# Redesigning a minibinder for a DUF4145 domain-containing protein from Hyphomicrobiales

Target sequence: MLYPAGANRGPVPSQVPANIVGDYVETCNVLPVSAKASAALSRRCLQAMLRAHGYRGRDLAAEIQLLLDESDPAKAIPSTLRMTIDGIRNFGNFSAHPITDVTTLQIIDVEDHEAEWCLEILEEMFQHFYVRPAEAAARKLALDAKLAAAGKPPSKG

Starting binder: SAAERIRSLVAYYERLRRRIVANARRNPSITEAQLRELLAFLDEVKQYRLGRLRARIRAQEARQ

Co-folded model of the target and the binder:
């Protein structure tokens, strides 16, 4: 388990793939040196996760929009993650459709708090894409074992 | 400096709020109602991030 030294953020969940962990840890280590560089690395890490889950577009802004537009309730992001993504798109340093949406905010400089906001989003994405699905699969497996022991068919879902 | 981290995040959102208000005044397409909604949304985001920061601080203190 990797413990990011530069951002004091705690361990990365074991369910997160190694390549994503590597990108995230690099992002954390750069934060004390350059908030701008850390934010840029965060965007790369986020894009890798989106593309790995089928949200592939021309650029990160399009890929984020695909995630936000997810129609399958089983894949939809939680409202808190939606809120913070919408927040950073409107007020922060993510590239989005922002000039037509909130054109007055494009001059915001990258600060430590904006770079840290990017890390918070990555961590919520870990929960959404990797941790919660793995926990759900483990619960289904445990239930199906009980049903099989009782001579019953597996759970539907 | 748990208090300093909280104050710093609050100050960041105060700066952001001032930027939003100033930019809205320069943009006649933004109505007063739209500005009000945008500032309410900003406060919601701020409170969420403060909550996460406080939770992280509590977790750090519990490890001591």
């Amino acid at each position: 388990m990797l413990y990011p030294a530069g951002a004091n953020r705690g361990p990365v969940p074991s369910q997160v793939p190694a390549n994503i962990v590597g990108d995230y840890v690099e992002t954390c280590n750069v934060l004390p040196v350059s908030a701008k560089a850390s934010a840029a690395l965060s965007r790369r890490c986020l894009q890798a996760m989106l593309r790995a889950h089928g949200y592939r577009g021309r650029d990160l802004a399009a890929e984020i929009q695909l995630l936000l537009d997810e129609s399958d309730p089983a894949k939809a992001i939680p409202s808190t993650l939606r809120m913070t993504i919408d927040g950073i798109r409107n007020f922060g340093n993510f590239s989005a459709h922002p000039i037509t949406d909130v054109t007055t905010l494009q001059i915001i400089d990258v600060e430590d708090h904006e770079a840290e906001w990017c890390l918070e989003i990555l961590e919520e994405m870990f929960q959404h894409f990797y941790v919660r699905p793995a926990e759900a699969a483990a619960r289904k497996l445990a239930l199906d074992a009980k049903l099989a022991a009782a001579g019953k068919p597996p759970s539907k879902g | 400096s748990a208090a300093e981290r909280i104050r710093s995040l609050v100050a960041y959102y105060e700066r952001l709020r001032r930027r939003i208000v100033a930019n809205a005044r320069r943009n006649p397409s933004i109505t007063e109602a739209q500005l009000r909604e945008l500032l309410a949304f900003l406060d919601e985001v701020k409170q969420y991030r403060l909550g996460r920061l406080r939770a992280r601080i509590r977790a750090q203190e519990a490890r001591q």

Every structure and outcome here is a model's prediction, with no laboratory measurement behind it.

## Proline in place of Glu32, glutamine in place of Leu38

Problem: How do these mutations in the binder's second helix compare with the starting design?

Solution: The variant ranks better and becomes the template. Position 32 has no lasting target contact with either residue. Leu38 rests against the target's Phe91, whereas the more polar glutamine only grazes it. The binder shifts, and its Arg19 gains a hydrogen bond to the Phe91 backbone. The new seating may be what helps, but neither mutation can claim the credit alone.

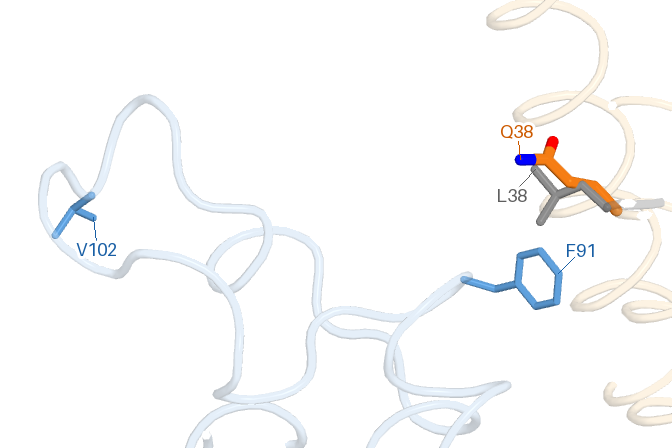
Glutamine (orange) in place of the binder's Leu38 (gray), with the target's Phe91 and Val102 in blue. Dashes in these pictures mark polar contacts in a single prediction; the description keeps to bonds found in a majority of the models.

## Histidine in place of Tyr12, glutamine in place of Arg63

Problem: What follows from changing the first helix and the far end of the second?

Solution: Predicted affinity falls sharply. The binder's Tyr12 lies against the target's Glu111, His113 and Trp117. Histidine hydrogen-bonds to Glu111 and Glu114 but loses Trp117, and the binder moves, pulling Arg19 and Ile20 off the target's Phe91. Position 63 gives up only a faint touch on the target's Asn8, so the smaller ring at 12 is the likelier cause.

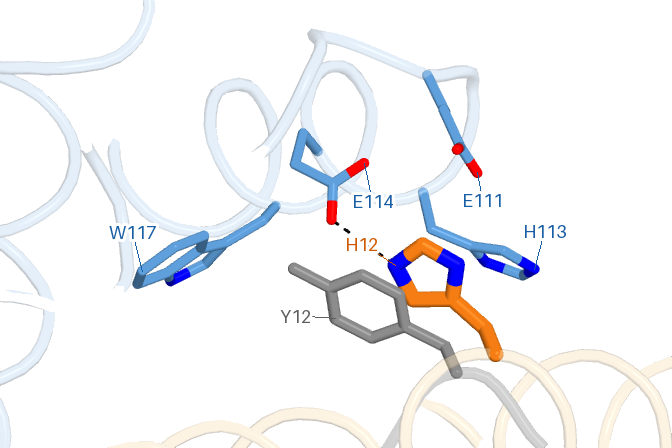
Histidine in place of Tyr12, near the target's Glu111, His113, Glu114 and Trp117.

## Glutamate in place of Arg19, leucine in place of Arg49

Problem: What happens when each helix gives up an arginine?

Solution: The ranking is about unchanged, and the template stays. Binder position 19 trades its hydrogen bond to the target's Phe91 for packing on Phe94. Arg49 hydrogen-bonds to the backbone of the target's His113, lies on Trp117 and forms a salt bridge with Glu120. Leucine drops the polar bonds but still covers Trp117, while the binder's Arg52 switches its salt bridge from Glu124 to Glu120, perhaps compensating.

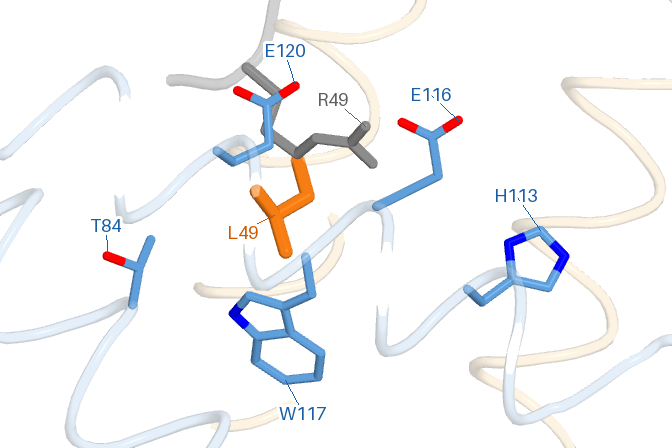
Leucine in place of Arg49, with the target's His113, Trp117 and Glu120.

## Lysine in place of Leu9, tyrosine in place of Leu16

Problem: How does the first helix respond to replacing these leucines?

Solution: This variant ranks far worse. In the template, Leu9 sits on the target's His113 and Leu16 on its Phe91. The variant has no reliable predicted placement, so its contacts are unknown. Added charge at 9 or added bulk at 16 could disturb the fit.

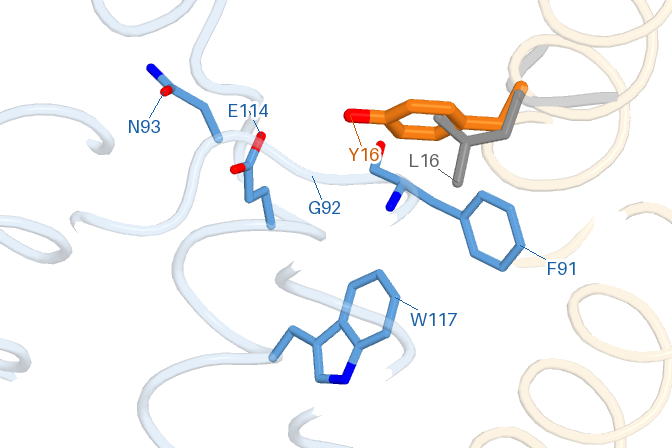
Tyrosine in place of Leu16, overlaid on the template's pose near the target's Phe91 and Trp117.

## Asparagine in place of Ser8, tyrosine in place of Glu44

Problem: What does a larger side chain on each helix do?

Solution: Predicted affinity decreases steeply. The binder's Ser8 hydrogen-bonds to the target's His113 through both backbone and side chain, and Glu44 leans on the target's Met83. The model cannot place the variant with confidence. Asparagine may miss the geometry that short serine achieves, or tyrosine may crowd Met83.

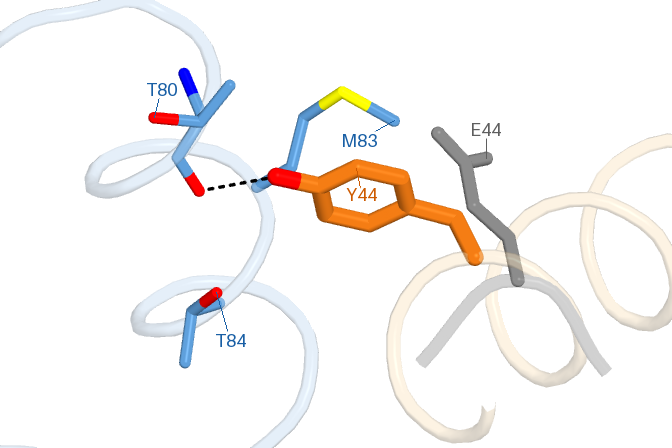
Tyrosine in place of Glu44, with the target's Thr80, Met83 and Thr84.

## Alanine in place of Val45, glutamate in place of Gln60

Problem: How does the second helix take these modest chemical changes?

Solution: The variant ranks much worse. Val45 spans the target's Met83 and Trp117, but alanine reaches only Trp117, and the binder's Tyr48 loses Met83 too. Position 60 touches the target's Asn8 either way. This suggests that valine's branches fill a hydrophobic gap, though the new charge could also matter.

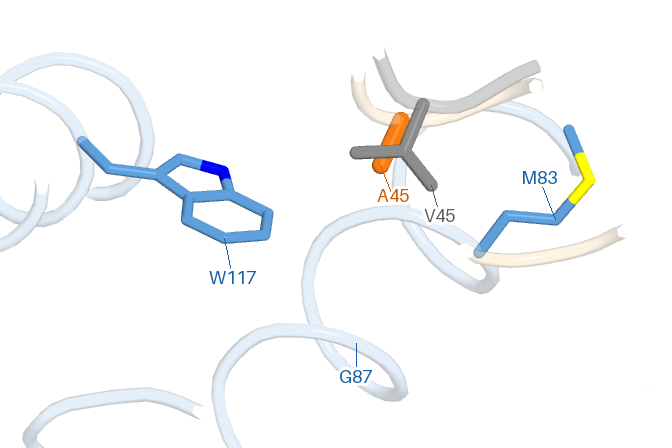
Alanine in place of Val45, with the target's Met83, Gly87 and Trp117.

## Tyrosine in place of Phe41, valine in place of Tyr48

Problem: What comes of altering two aromatic residues on the second helix?

Solution: A large fall in predicted affinity follows. Phe41 covers the target's Met83, Asp86, Gly87 and Phe91. Tyrosine adds hydrogen bonds to Asp86 and the Met83 backbone but no longer packs on Met83 or Gly87. Tyr48 lies along the target's Thr80, Met83 and Glu124 and hydrogen-bonds to Glu124, while valine meets only Thr84. The new polar bonds apparently cannot repay these losses.

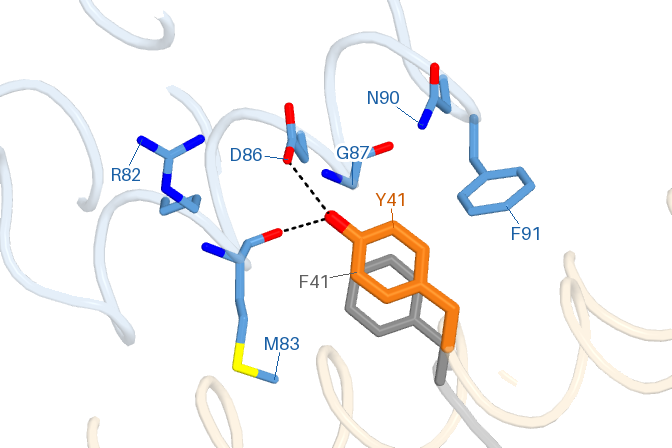
Tyrosine in place of Phe41, with the target's Met83, Asp86, Gly87 and Phe91.

## Glutamine in place of Tyr12, valine in place of Leu16

Problem: How does the first helix fare with smaller residues a turn apart?

Solution: It ranks far worse, and no dependable pose emerges. The mutations remove the ring that lies on the target's His113 and Trp117 and shorten the side chain that reaches its Phe91. Both may weaken hydrophobic packing, and valine also favors helices less than leucine does.

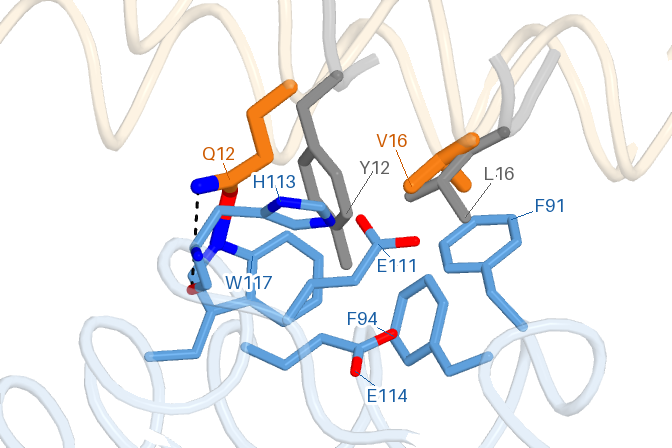
Glutamine in place of Tyr12 and valine in place of Leu16, with the target's Phe91, His113 and Trp117.

## Lysine in place of Arg15, alanine in place of Phe41

Problem: What happens when one positive residue replaces another and a ring is removed?

Solution: Predicted affinity holds roughly level, and the template is kept. Lysine preserves the salt bridge to the target's Glu111. Alanine retains the target's Phe91 but loses Met83, Asp86 and Gly87. The contacts do not explain why this costs so little, but the ring at 41 appears dispensable here.

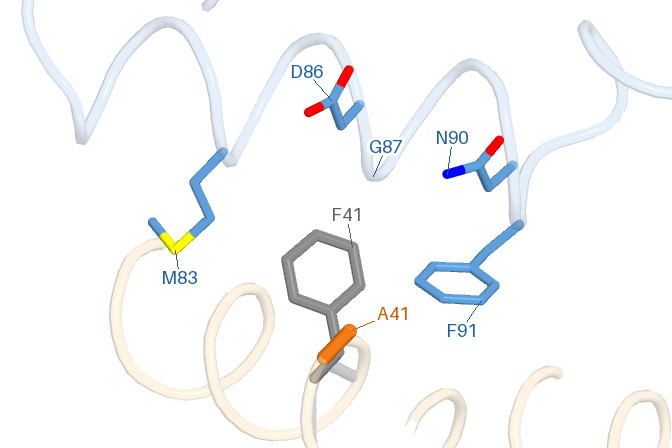
Alanine in place of Phe41, with the target's Met83, Asp86, Gly87 and Phe91.

## Phenylalanine in place of Leu42, tyrosine in place of Arg49

Problem: What is the effect of adding two rings to the second helix?

Solution: Predicted affinity falls a long way. Binder position 42 still meets the target's Phe91. Tyr49 keeps Trp117 and hydrogen-bonds to the target's Thr84, but gives up the His113 bond and Glu120 salt bridge, and the binder's Tyr48 stops packing on Glu124. Leucine at 49 loses the same polar bonds without evident harm, so bulk at either position is a more plausible cause.

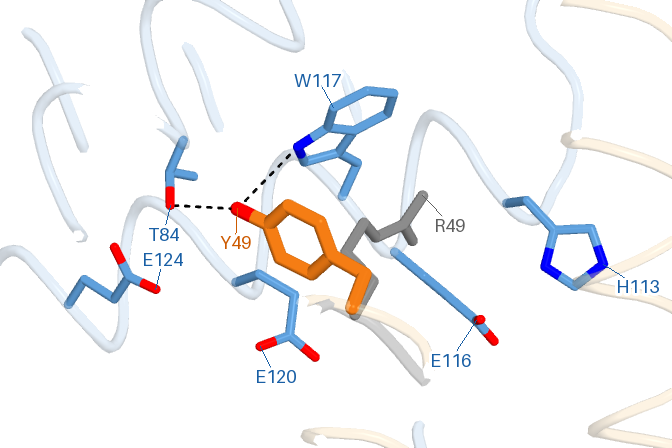
Tyrosine in place of Arg49, with the target's Thr84, Trp117, Glu120 and Glu124.

## Phenylalanine in place of Arg5, glutamate in place of Phe41

Problem: What if the first helix gains a ring and the second an acid?

Solution: The variant ranks far below the template and has no convincing pose. The binder's Arg5 has no stable target contact to lose. Glutamate at 41 would put negative charge beside the target's Asp86 and the greasy Met83 and Phe91. Since alanine is tolerated there, that charge is more suspect than the missing ring, though Phe5 may contribute.

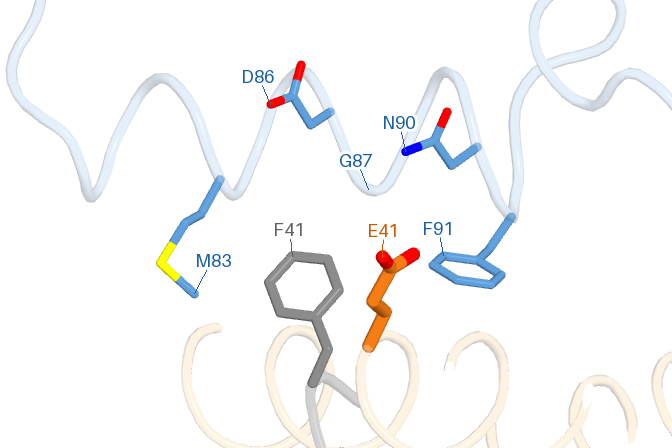
Glutamate in place of Phe41, with the target's Met83, Asp86 and Phe91.

## Histidine in place of Tyr13, alanine in place of Ile20

Problem: What does trimming these side chains on the first helix do?

Solution: Predicted affinity increases, and this variant becomes the template, keeping Pro32 and Gln38. Histidine rests on the target's Trp117 as tyrosine does, while alanine gives up isoleucine's contact with Phe91. Elsewhere, the binder's Leu16 gains the target's Trp117, Gln38 settles on Phe91, and Gln60 hydrogen-bonds to Asn8. Smaller residues may let their neighbors seat better, though the two mutations' effects cannot be separated.

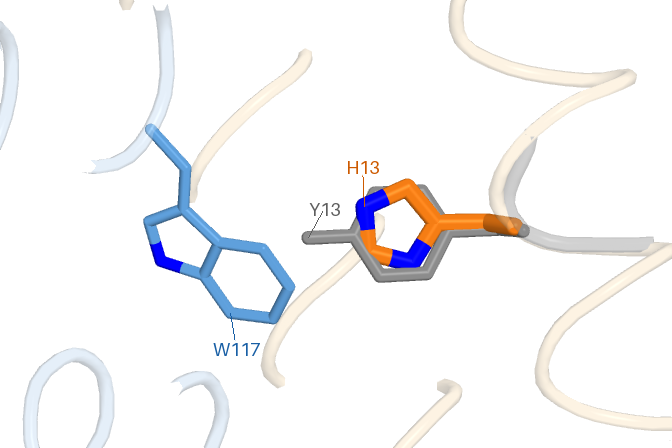
Histidine in place of Tyr13 beside the target's Trp117, with the old binder overlaid on the new pose.

## Tryptophan in place of Phe41, histidine in place of Tyr48

Problem: How does the second helix fare with one ring enlarged and another reduced?

Solution: This variant ranks worse. Tryptophan reaches the target's Trp117 and hydrogen-bonds to the Met83 backbone, but loses Gly87 and Phe91. His48 keeps most of tyrosine's contacts, including the hydrogen bond to the target's Glu124. The binder shifts and its His13 leaves Trp117, suggesting that the larger ring pushes it out of position.

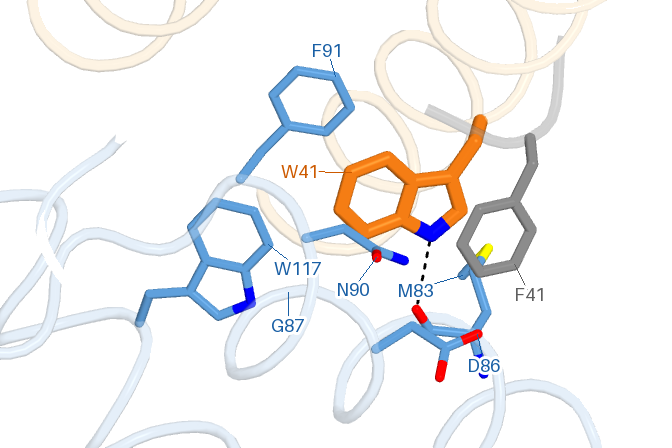
Tryptophan in place of Phe41, with the target's Met83, Asp86, Phe91 and Trp117.

## Aspartate in place of Tyr12, tryptophan in place of Phe41

Problem: What happens when that tryptophan is paired with an acid on the first helix?

Solution: Predicted affinity decreases drastically, and the pose becomes uncertain. In this template, Tyr12 covers the target's Val110, His113, Glu114 and Trp117 and hydrogen-bonds to Glu114. Aspartate would remove that cover and bring like charges together. The previous variant also carries Trp41 yet keeps a pose, which points toward Asp12 as the added burden.

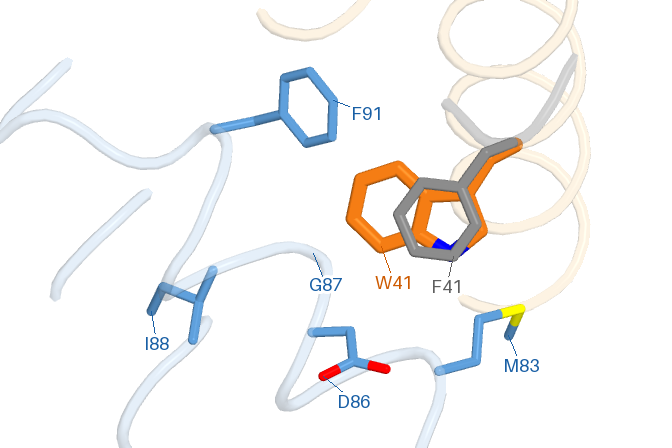
Tryptophan in place of Phe41, overlaid on the template's pose near the target's Met83, Asp86 and Phe91.

## Methionine in place of Gln38, alanine in place of Arg49

Problem: How does the second helix respond to two nonpolar replacements?

Solution: The ranking is much worse, with no trustworthy placement on the target. The template's Gln38 touches the target's Phe91, and its Arg49 links His113, Trp117 and Glu120. Unlike leucine, alanine at 49 may be too short to cover Trp117, although methionine could share the blame.

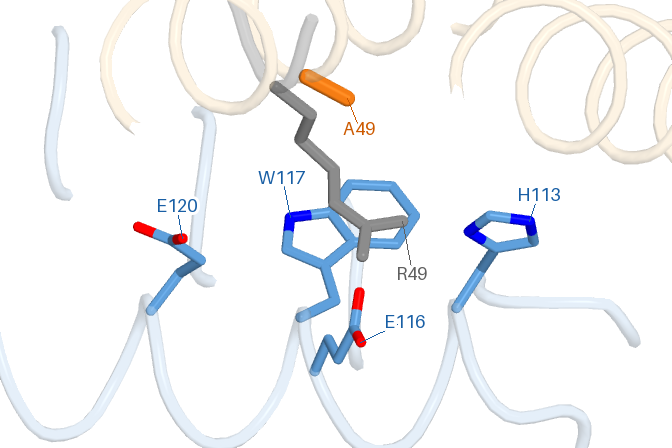
Alanine in place of Arg49, with the target's His113, Trp117 and Glu120.

## Alanine in place of Arg5, alanine in place of Leu9

Problem: What do two alanines near the binder's N-terminus change?

Solution: Predicted affinity stays about the same, so the template stands. Position 5 loses a marginal contact with the target's Asn8, and Ala9 only brushes the target's His113, where leucine sits firmly. Neither long side chain seems essential. The earlier loss with Lys9 therefore probably reflects its charge or the accompanying Tyr16.

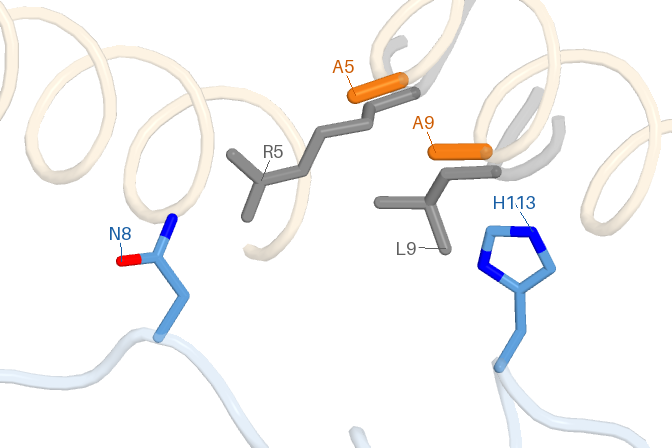
Alanine in place of Arg5 and Leu9, with the target's Asn8 and His113.

## The best design

The best design carries histidine in place of Tyr13, alanine in place of Ile20, proline in place of Glu32 and glutamine in place of Leu38. It ranks far better than the start, and its interface is predicted with confidence.

Final binder: SAAERIRSLVAYHERLRRRAVANARRNPSITPAQLREQLAFLDEVKQYRLGRLRARIRAQEARQ

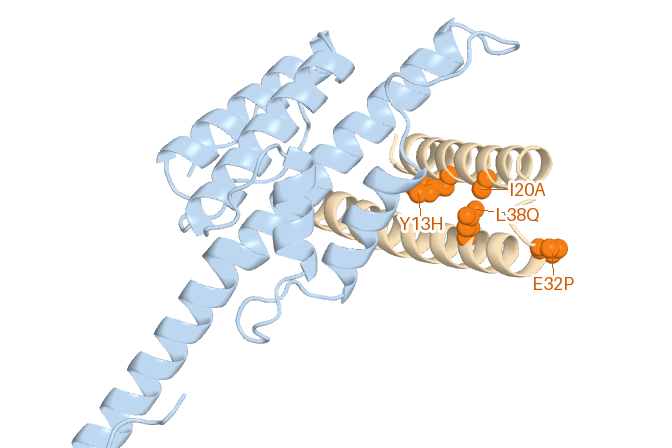
The final complex, with the target pale blue, the binder pale orange and the side chains that differ from the start as orange spheres.

## What this target wants from a binder

Because the mutations come in pairs, these preferences are inferences. The predictions favor hydrophobic cover over the target's Trp117 and Met83, edged with polar bonds.

On the binder's first helix, that means tyrosine at 12, leucine at 16 and a small hydrogen-bonding serine at 8 against the target's His113. On the second, it means valine at 45, tyrosine at 48 reaching the target's Glu124, and arginine or leucine at 49 across Trp117. Position 41 accepts phenylalanine or alanine, while 5 and 9 tolerate alanine. Smaller residues at 13 and 20 do well together, as do proline at 32 and glutamine at 38.

The predictions disfavor variants that replace Tyr12 or Leu16, shrink position 45 or 48, put alanine at 49, add bulk at 41 or at 42 and 49, or bring an acid near the target's Asp86 or Glu114. They give little reward for new hydrogen bonds gained at the expense of close packing.